Side-chain replacements in an antibody Fv against the Methanolobus vulcani Hpt domain-containing protein

Target, the Hpt domain-containing protein: MLMQTEKTENSSLTADQTHTEPLIFDREALFRQTQNNVNLVQKLIVIYQEEMSKSLNELRTYVQIKDYDKISSCAHNVKGASANMGCMALSCTAAKMQEAAIKCQYDTTFNTLSEMEMQYDILLNYIGEI

Starting Fv, with heavy (HC) and light (LC) chains each numbered sequentially: VH: EVQLVESGGGLVQPGGSLRLSCAASEFTIGNYGMSWVRQAPGKGLEWVSVIFRLGSTAYADSVKGRFTISRDNSKNTLYLQMNSLRAEDTGVYYCARWVISYDDYWGQGTLVTVSS VL: DIQMTQSPSSLSASVGDRVTITCQASQDIQNLLNWYQQKPGKAPKLLIFDASKLQTGVPSRFSASGSGTDFTFTISSLQPEDIATYYCHQTYKLPLTFGQGTRLEIK

Modelled complex:
């Protein structure tokens, strides 16, 4: 899957996340990473959309049944895939969900999932312009 | 043309319950998000709840634990179950079609009055 | 929660005037800010979405701009039918929040 086969970026891309609001979609970063290859960007977007729709549906089930191990594992994958796509708001929200799952904080996992779906819908609007 | 028709409002005592309905036509409700927004008499708009396209829900803090948003795709209808009603819940309740990041079509509203 | 502050709370203007309403967010919301018009006794109507995009069927005298925390809504030449209350609405983060509204009247 794209989430698991993406080459790990070095830590300098995520260093020093002092409190600035993360972007829903960093278009410039994604196009820079792909050397402005529009066809590649479009293919990556389709793959990411398929994986995110699947992950959000799975997370909804896992949060509902309080399966914190699966919440944590799924959130981890979303965090990485979103960062690689320049979707730092989703990546940060997924990290928050992973932390909440490790701490077994039901209300936080529920609220964070709703935030993720909202961020994902907004993202779809941005990338639909590409 | 897209239409949203709310119903189920009325007069209820504090602590009571109401279920609002919003019947949608000319679009498939399951392909969109849907929201409830309320307006107390003479006051501004207050977001109440949303159900997103994929099924996640969110609520204003003032209604969490008391209100439940849901939809029935086979009836093309959105619902708001309101329990433990309070005087401050009084207002006109609008349903709206949530399109990613905005509400593009609104119903005309249904009045909920919570009074002793 | 993200607070949305509109200015002014009310104003009166003459037909043909340029009207400007501002909306300030308590934190950066990118361009995820909408403007709604609500005429007396009616449901709200979407005018502007994503800070500056005009909804289909909305007259071109309506415009808006801004990003981050500061947003502006403009009616270039006020018409009698523009009597309404105008609301900004942020959709960047839950809970979703409206400004307190700006009531516009004709002198």
């Amino acid at each position: 899957m794209l989430m698991q086969t993406e080459k790990t970026e070095n830590s300098s891309l995520t260093a020093d996340q002092t409190h600035t609001e993360p972007l829903i979609f960093d278009r410039e970063a994604l196009f820079r990473q792909t050397q402005n290859n529009v066809n590649l960007v479009q293919k990556l977007i389709v793959i990411y959309q398929e994986e995110m729709s699947k992950s959000l549906n799975e997370l909804r089930t896992y949060v509902q049944i309080k399966d914190y191990d699966k919440i944590s594992s799924c959130a981890h994958n979303v965090k990485g895939a979103s960062a690689n796509m320049g979707c730092m708001a989703l990546s940060c929200t997924a990290a928050k969900m992973q932390e909440a799952a490790i701490k077994c904080q039901y209300d936080t996992t529920f609220n964070t999932l709703s935030e993720m779906e909202m961020q994902y819908d907004i993202l779809l609007n941005y990338i639909g312009e590409i | 043309e897209v239409q949203l028709v709310e119903s189920g409002g009325g007069l209820v005592q504090p602590g009571g319950s109401l279920r609002l309905s919003c019947a949608a036509s000319e679009f498939t409700i399951g392909n969109y998000g849907m929201s409830w927004v309320r307006q107390a008499p003479g006051k501004g708009l207050e977001w109440v709840s949303v159900i997103f396209r994929l099924g996640s829900t969110a609520y204003a803090d003032s209604v969490k634990g008391r209100f439940t948003i849901s939809r029935d795709n086979s009836k093309n209808t959105l619902y708001l179950q309101m329990n433990s009603l309070r005087a401050e819940d009084t207002g006109v309740y609008y349903c709206a079609r949530w399109v990613i990041s905005y509400d593009d079509y609104w119903g005309q509203g249904t009045l909920v009055t919570v009074s002793s | 929660d993200i607070q949305m502050t509109q200015s002014p709370s009310s104003l009166s203007a003459s037909v043909g005037d340029r009207v400007t309403i501002t909306c300030q967010a308590s934190q950066d919301i990118q361009n995820l800010l909408n403007w709604y018009q609500q005429k007396p006794g009616k449901a709200p109507k979407l005018l502007i979405f994503d800070a500056s995009k005009l909804q289909t069927g909305v007259p071109s005298r309506f415009s808006a701009s801004g990003s981050g925390t500061d947003f502006t809504f403009t009616i270039s030449s006020l018409q009698p039918e523009d009597i309404a209350t105008y609301y900004c609405h942020q959709t960047y983060k839950l809970p979703l929040t409206f400004g307190q509204g700006t009531r516009l009247e004709i002198k």

All structures and binding outcomes described here are predicted by computation, and none has been measured.

1. The first candidate combines A to S at HC position 58, Q to D at LC position 27 and L to W at LC position 94, and is predicted to impair binding severely. Originally, HC A58 (CDR-H2) grazes target S114, LC Q27 (CDR-L1) hydrogen-bonds to target E21, and LC L94 (CDR-L3) rests against target S114, E115 and M118. The candidate cannot be placed reliably. Tryptophan may crowd the helix, or aspartate may repel E21. The starting Fv remains the working design.

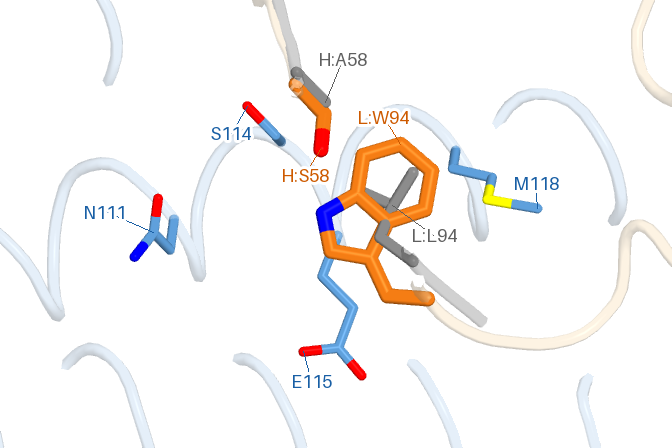
LC L to W at 94 and HC A to S at 58 (old side chains gray, new orange), with target N111, S114, E115 and M118 (blue). Each close-up shows one of several predicted models, with close polar atoms joined by dashes; the description keeps to bonds found in a majority of the models.

2. With S to V at HC position 56, S to R at HC position 101 and N to D at LC position 31, the Fv is expected to be a far weaker binder. In the working design, HC S56 (CDR-H2) hydrogen-bonds to target E117 through both backbone and side chain, HC S101 (CDR-H3) brushes target I122, and LC N31 (CDR-L1) bonds to target Y126. No dependable complex emerges, perhaps partly because valine has no hydroxyl to offer E117. The replacements are dropped.

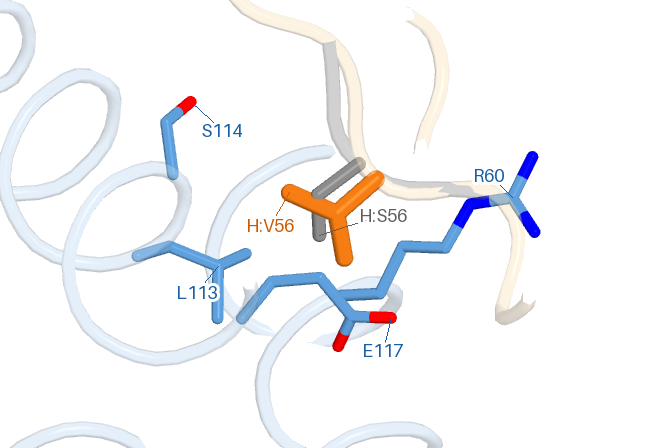
HC S to V at 56, with target R60, L113, S114 and E117.

3. F to P at HC position 52 and S to G at HC position 56 make the Fv much less likely to bind, by the model. HC F52 (CDR-H2) ordinarily lies across target S114, E117 and M118. Removing its ring and the serine hydroxyl, while changing backbone flexibility, plausibly unsettles the loop. The binding mode becomes uncertain, and neither replacement is kept.

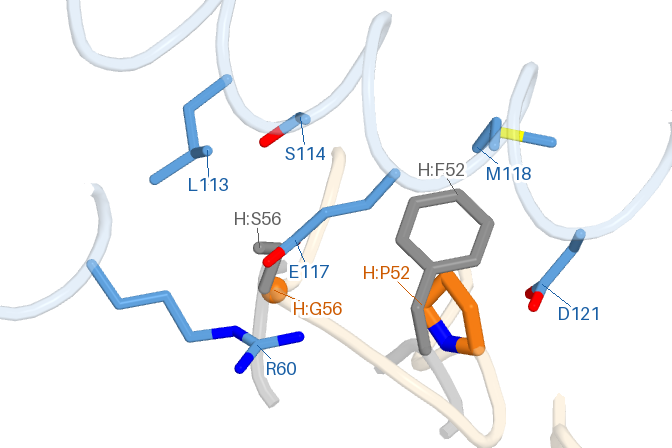
HC F to P at 52 and S to G at 56, near target S114, E117 and M118.

4. L to D at HC position 54 and K to R at LC position 93 are predicted to impair binding greatly. HC L54 (CDR-H2) nestles against target L56, E117 and Y120, with backbone bonds to R60 and E117, whereas LC K93 (CDR-L3) only skims the target. The candidate has no trustworthy pose, but repulsion between aspartate and E117 is a reasonable inference. The working design stands.

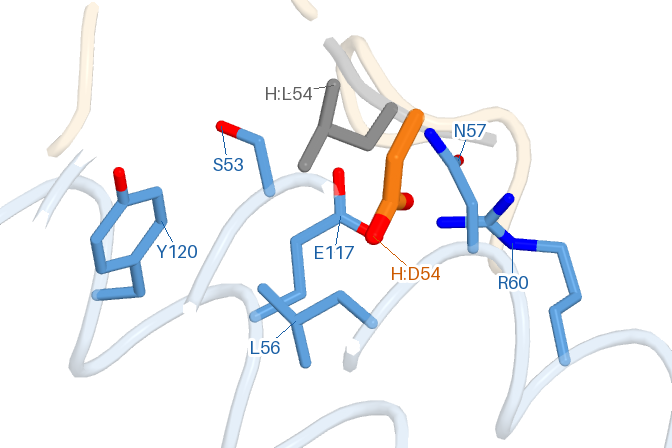
HC L to D at 54, overlaid on the earlier pose, with target L56, R60, E117 and Y120.

5. L to S at HC position 54 and Y to R at LC position 92 leave predicted binding about unchanged. Serine trades leucine's packing for a hydrogen bond to target E117, while HC G55 and S56 lose their backbone bonds to that glutamate. In CDR-L3, arginine preserves tyrosine's contact with target I24 and its bond to the P22 backbone, and adds a salt bridge to E21. Gains and losses may cancel, and the candidate is not adopted.

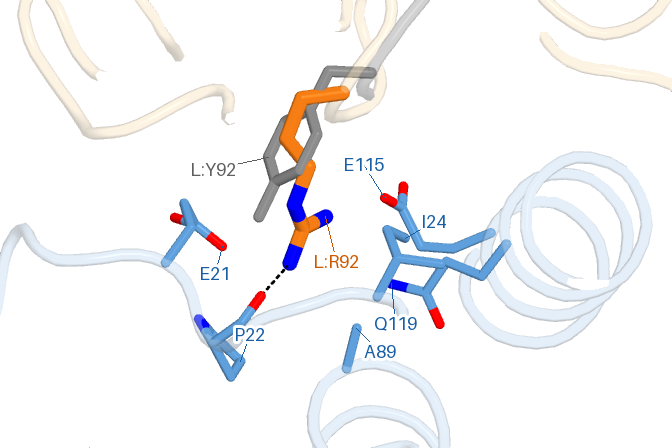
LC Y to R at 92, with target E21, P22 and I24.

6. A candidate carrying L to K at LC position 32 and Y to H at LC position 92 is expected to be a much weaker binder. LC L32 (CDR-L1) normally covers target I122, a nonpolar partner that probably suits lysine poorly. Histidine may also fall short of the target P22 backbone. Without a reliable pose neither idea can be checked, and both replacements are discarded.

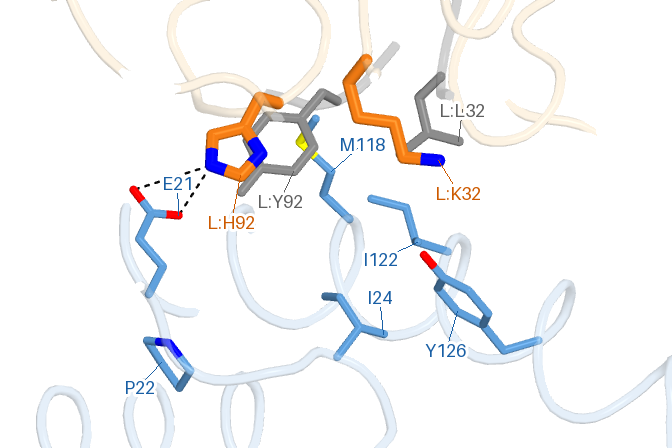
LC L to K at 32 and Y to H at 92, near target P22, I24 and I122.

7. After S to E at HC position 56 and K to Y at LC position 93, the model finds the Fv far less likely to bind. The lysine has only glancing contacts, so suspicion falls on putting a carboxylate where serine bonds to target E117. The complex is too uncertain to confirm this, and the working design is unchanged.

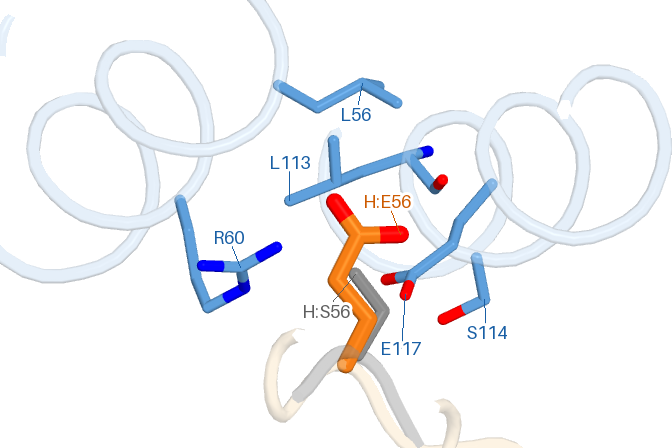
HC S to E at 56, overlaid on the earlier pose, with target R60, S114 and E117.

8. T to I at HC position 57 and N to M at LC position 31 are predicted to improve binding. In CDR-H2, isoleucine keeps the backbone bond to target S114 and reaches F110. Methionine gives up the bond to target Y126 and finds no lasting partner, and the salt bridge from LC K53 to target E129 is among other losses. The added nonpolar contact may outweigh them. This becomes the working design.

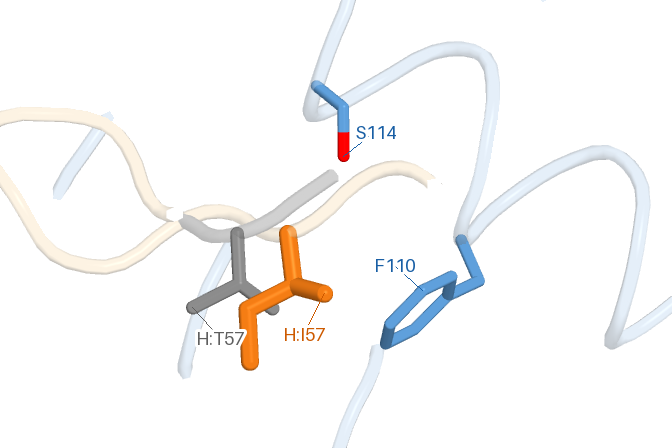
HC T to I at 57, with target F110 and S114.

9. W to R at HC position 98, together with M to N at LC position 31, gives what is expected to be a stronger binder. The restored asparagine again bonds to target Y126. In CDR-H3, arginine just reaches target M118, where tryptophan had no consistent contact. HC L54 also regains target L56, and HC G55 its bond to E117. The share owed to each replacement is unknown, and both are carried forward.

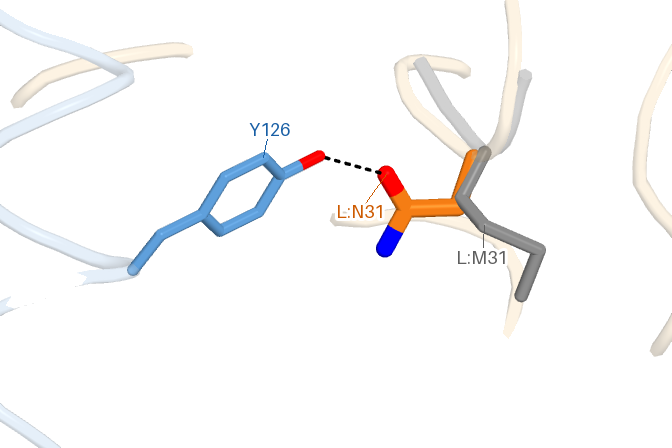
LC M to N at 31, with target Y126.

10. L to F at HC position 54 and Y to L at LC position 92 are predicted to impair binding sharply. Phenylalanine leans toward target Y120 and L124, giving up L56 and the backbone bond to E117. LC L92 still touches target E21 but loses I24, and its side chain cannot hydrogen-bond to P22. Either set of losses could matter, and the candidate is set aside.

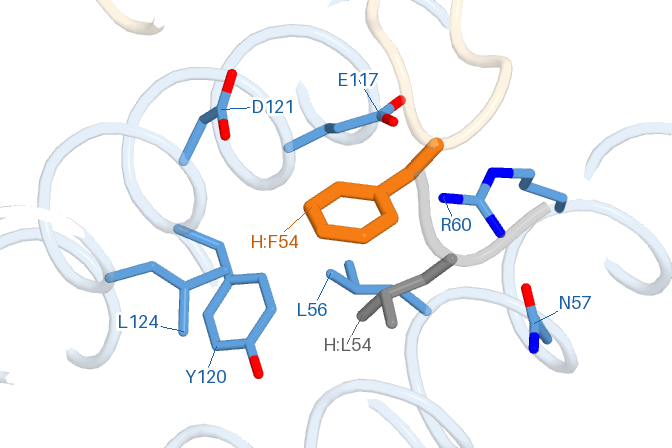
HC L to F at 54, with target L56, R60, E117, Y120 and L124.

11. With T to V at LC position 91 and Y to L at LC position 92, the Fv is less likely to bind, by the model. Valine, like threonine, sits in CDR-L3 at the fringe of target M118 and I122. Leucine retains target I24 but loses E21 and the P22 bond, which seems the likelier cause. The pair is not retained.

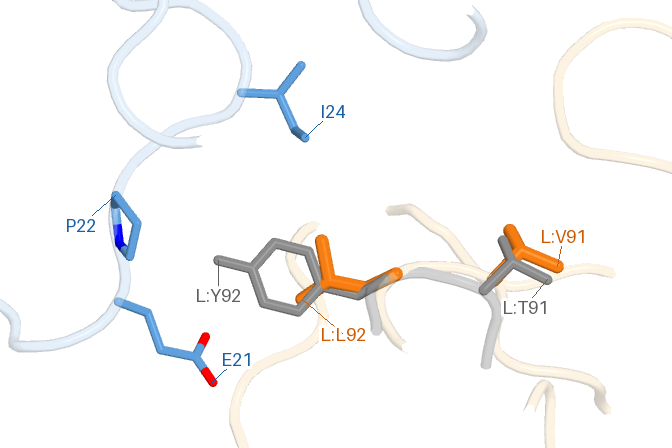
LC T to V at 91 and Y to L at 92, with target E21, P22 and I24.

12. Q to Y at LC position 30 and Y to L at LC position 92 are expected to yield a far weaker binder. LC Q30 (CDR-L1) contacts target H19 and L23 and bonds to the backbones of P22 and I24. Tyrosine keeps only the P22 bond and lies against I24. LC L92 scarcely reaches the target and the Fv shifts, suggesting that these positions help set its orientation. The working design stays.

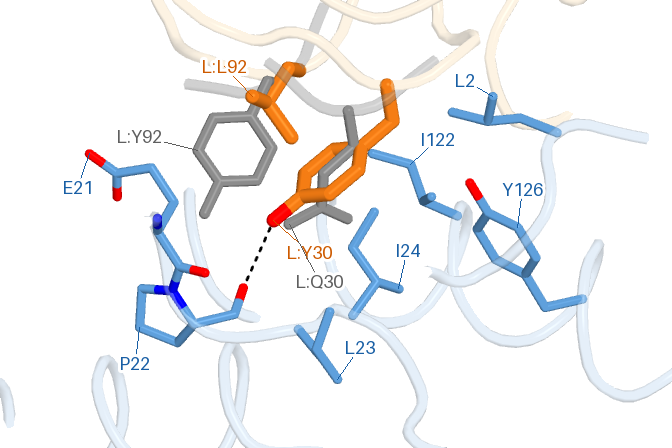
LC Q to Y at 30 and Y to L at 92, near target E21, P22, L23 and I24.

13. I to T at HC position 57, I to G at HC position 100 and T to V at LC position 91 are together predicted to improve binding. Threonine maintains the backbone bond to target S114, and LC position 91 remains peripheral. In CDR-H3, glycine gives up most of isoleucine's contact with target D121, I122 and N125. LC Q30 and Y92 gain hydrogen bonds to target E21, although Y92 lets go of P22 and I24. These contacts do not clearly explain the gain. All three replacements enter the working design.

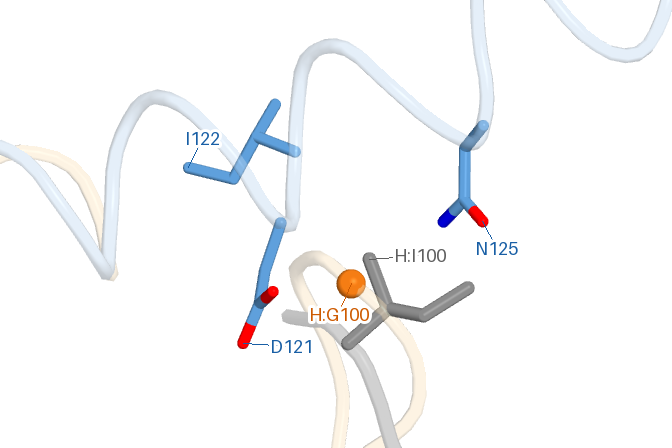
HC I to G at 100, with target D121, I122 and N125.

14. F to Y at HC position 52, R to F at HC position 53 and L to G at HC position 54 leave the Fv much less likely to bind, by the model. Tyrosine reproduces the packing of HC F52. However, the salt bridge from HC R53 to target D121 disappears, as do the leucine's contacts with target L56 and E117. These CDR-H2 losses probably account for the decline, and the candidate is rejected.

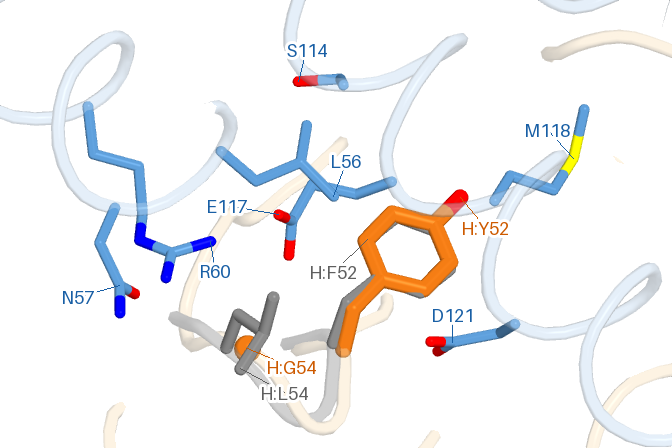
HC F to Y at 52 and L to G at 54, near target L56, R60, E117, M118 and D121.

Candidate 13 is the best overall, with a confidently modelled interface and far better predicted binding than the starting Fv. Its net replacements are W to R at HC position 98, I to G at HC position 100 and T to V at LC position 91.

Final Fv: VH: EVQLVESGGGLVQPGGSLRLSCAASEFTIGNYGMSWVRQAPGKGLEWVSVIFRLGSTAYADSVKGRFTISRDNSKNTLYLQMNSLRAEDTGVYYCARRVGSYDDYWGQGTLVTVSS VL: DIQMTQSPSSLSASVGDRVTITCQASQDIQNLLNWYQQKPGKAPKLLIFDASKLQTGVPSRFSASGSGTDFTFTISSLQPEDIATYYCHQVYKLPLTFGQGTRLEIK

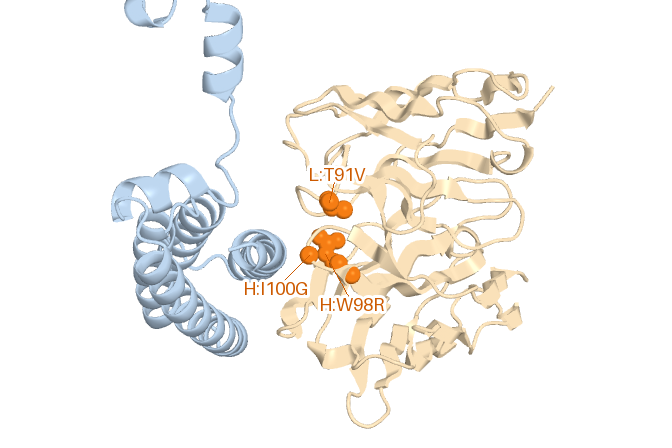
The final complex, with the target pale blue, the binder pale orange and side chains that differ from the start as orange spheres.

The predictions favor a binder whose CDR-H2 grips the target helix around E117, with an aromatic ring at HC 52, arginine at HC 53 opposite target D121, leucine at HC 54 and a small hydrogen-bond donor at HC 56. Leucines at LC 32 and 94 cover target I122 and M118, while glutamine at LC 30 and tyrosine at LC 92 bond to the target loop around E21. Serine at HC 54 and arginine at LC 92 are tolerated as a pair, and HC 98 and 100 need no large hydrophobic group. Judging from combined replacements, the predictions disfavor acidic residues near target E117, lysine at LC 32, tryptophan at LC 94, and leucine or histidine at LC 92.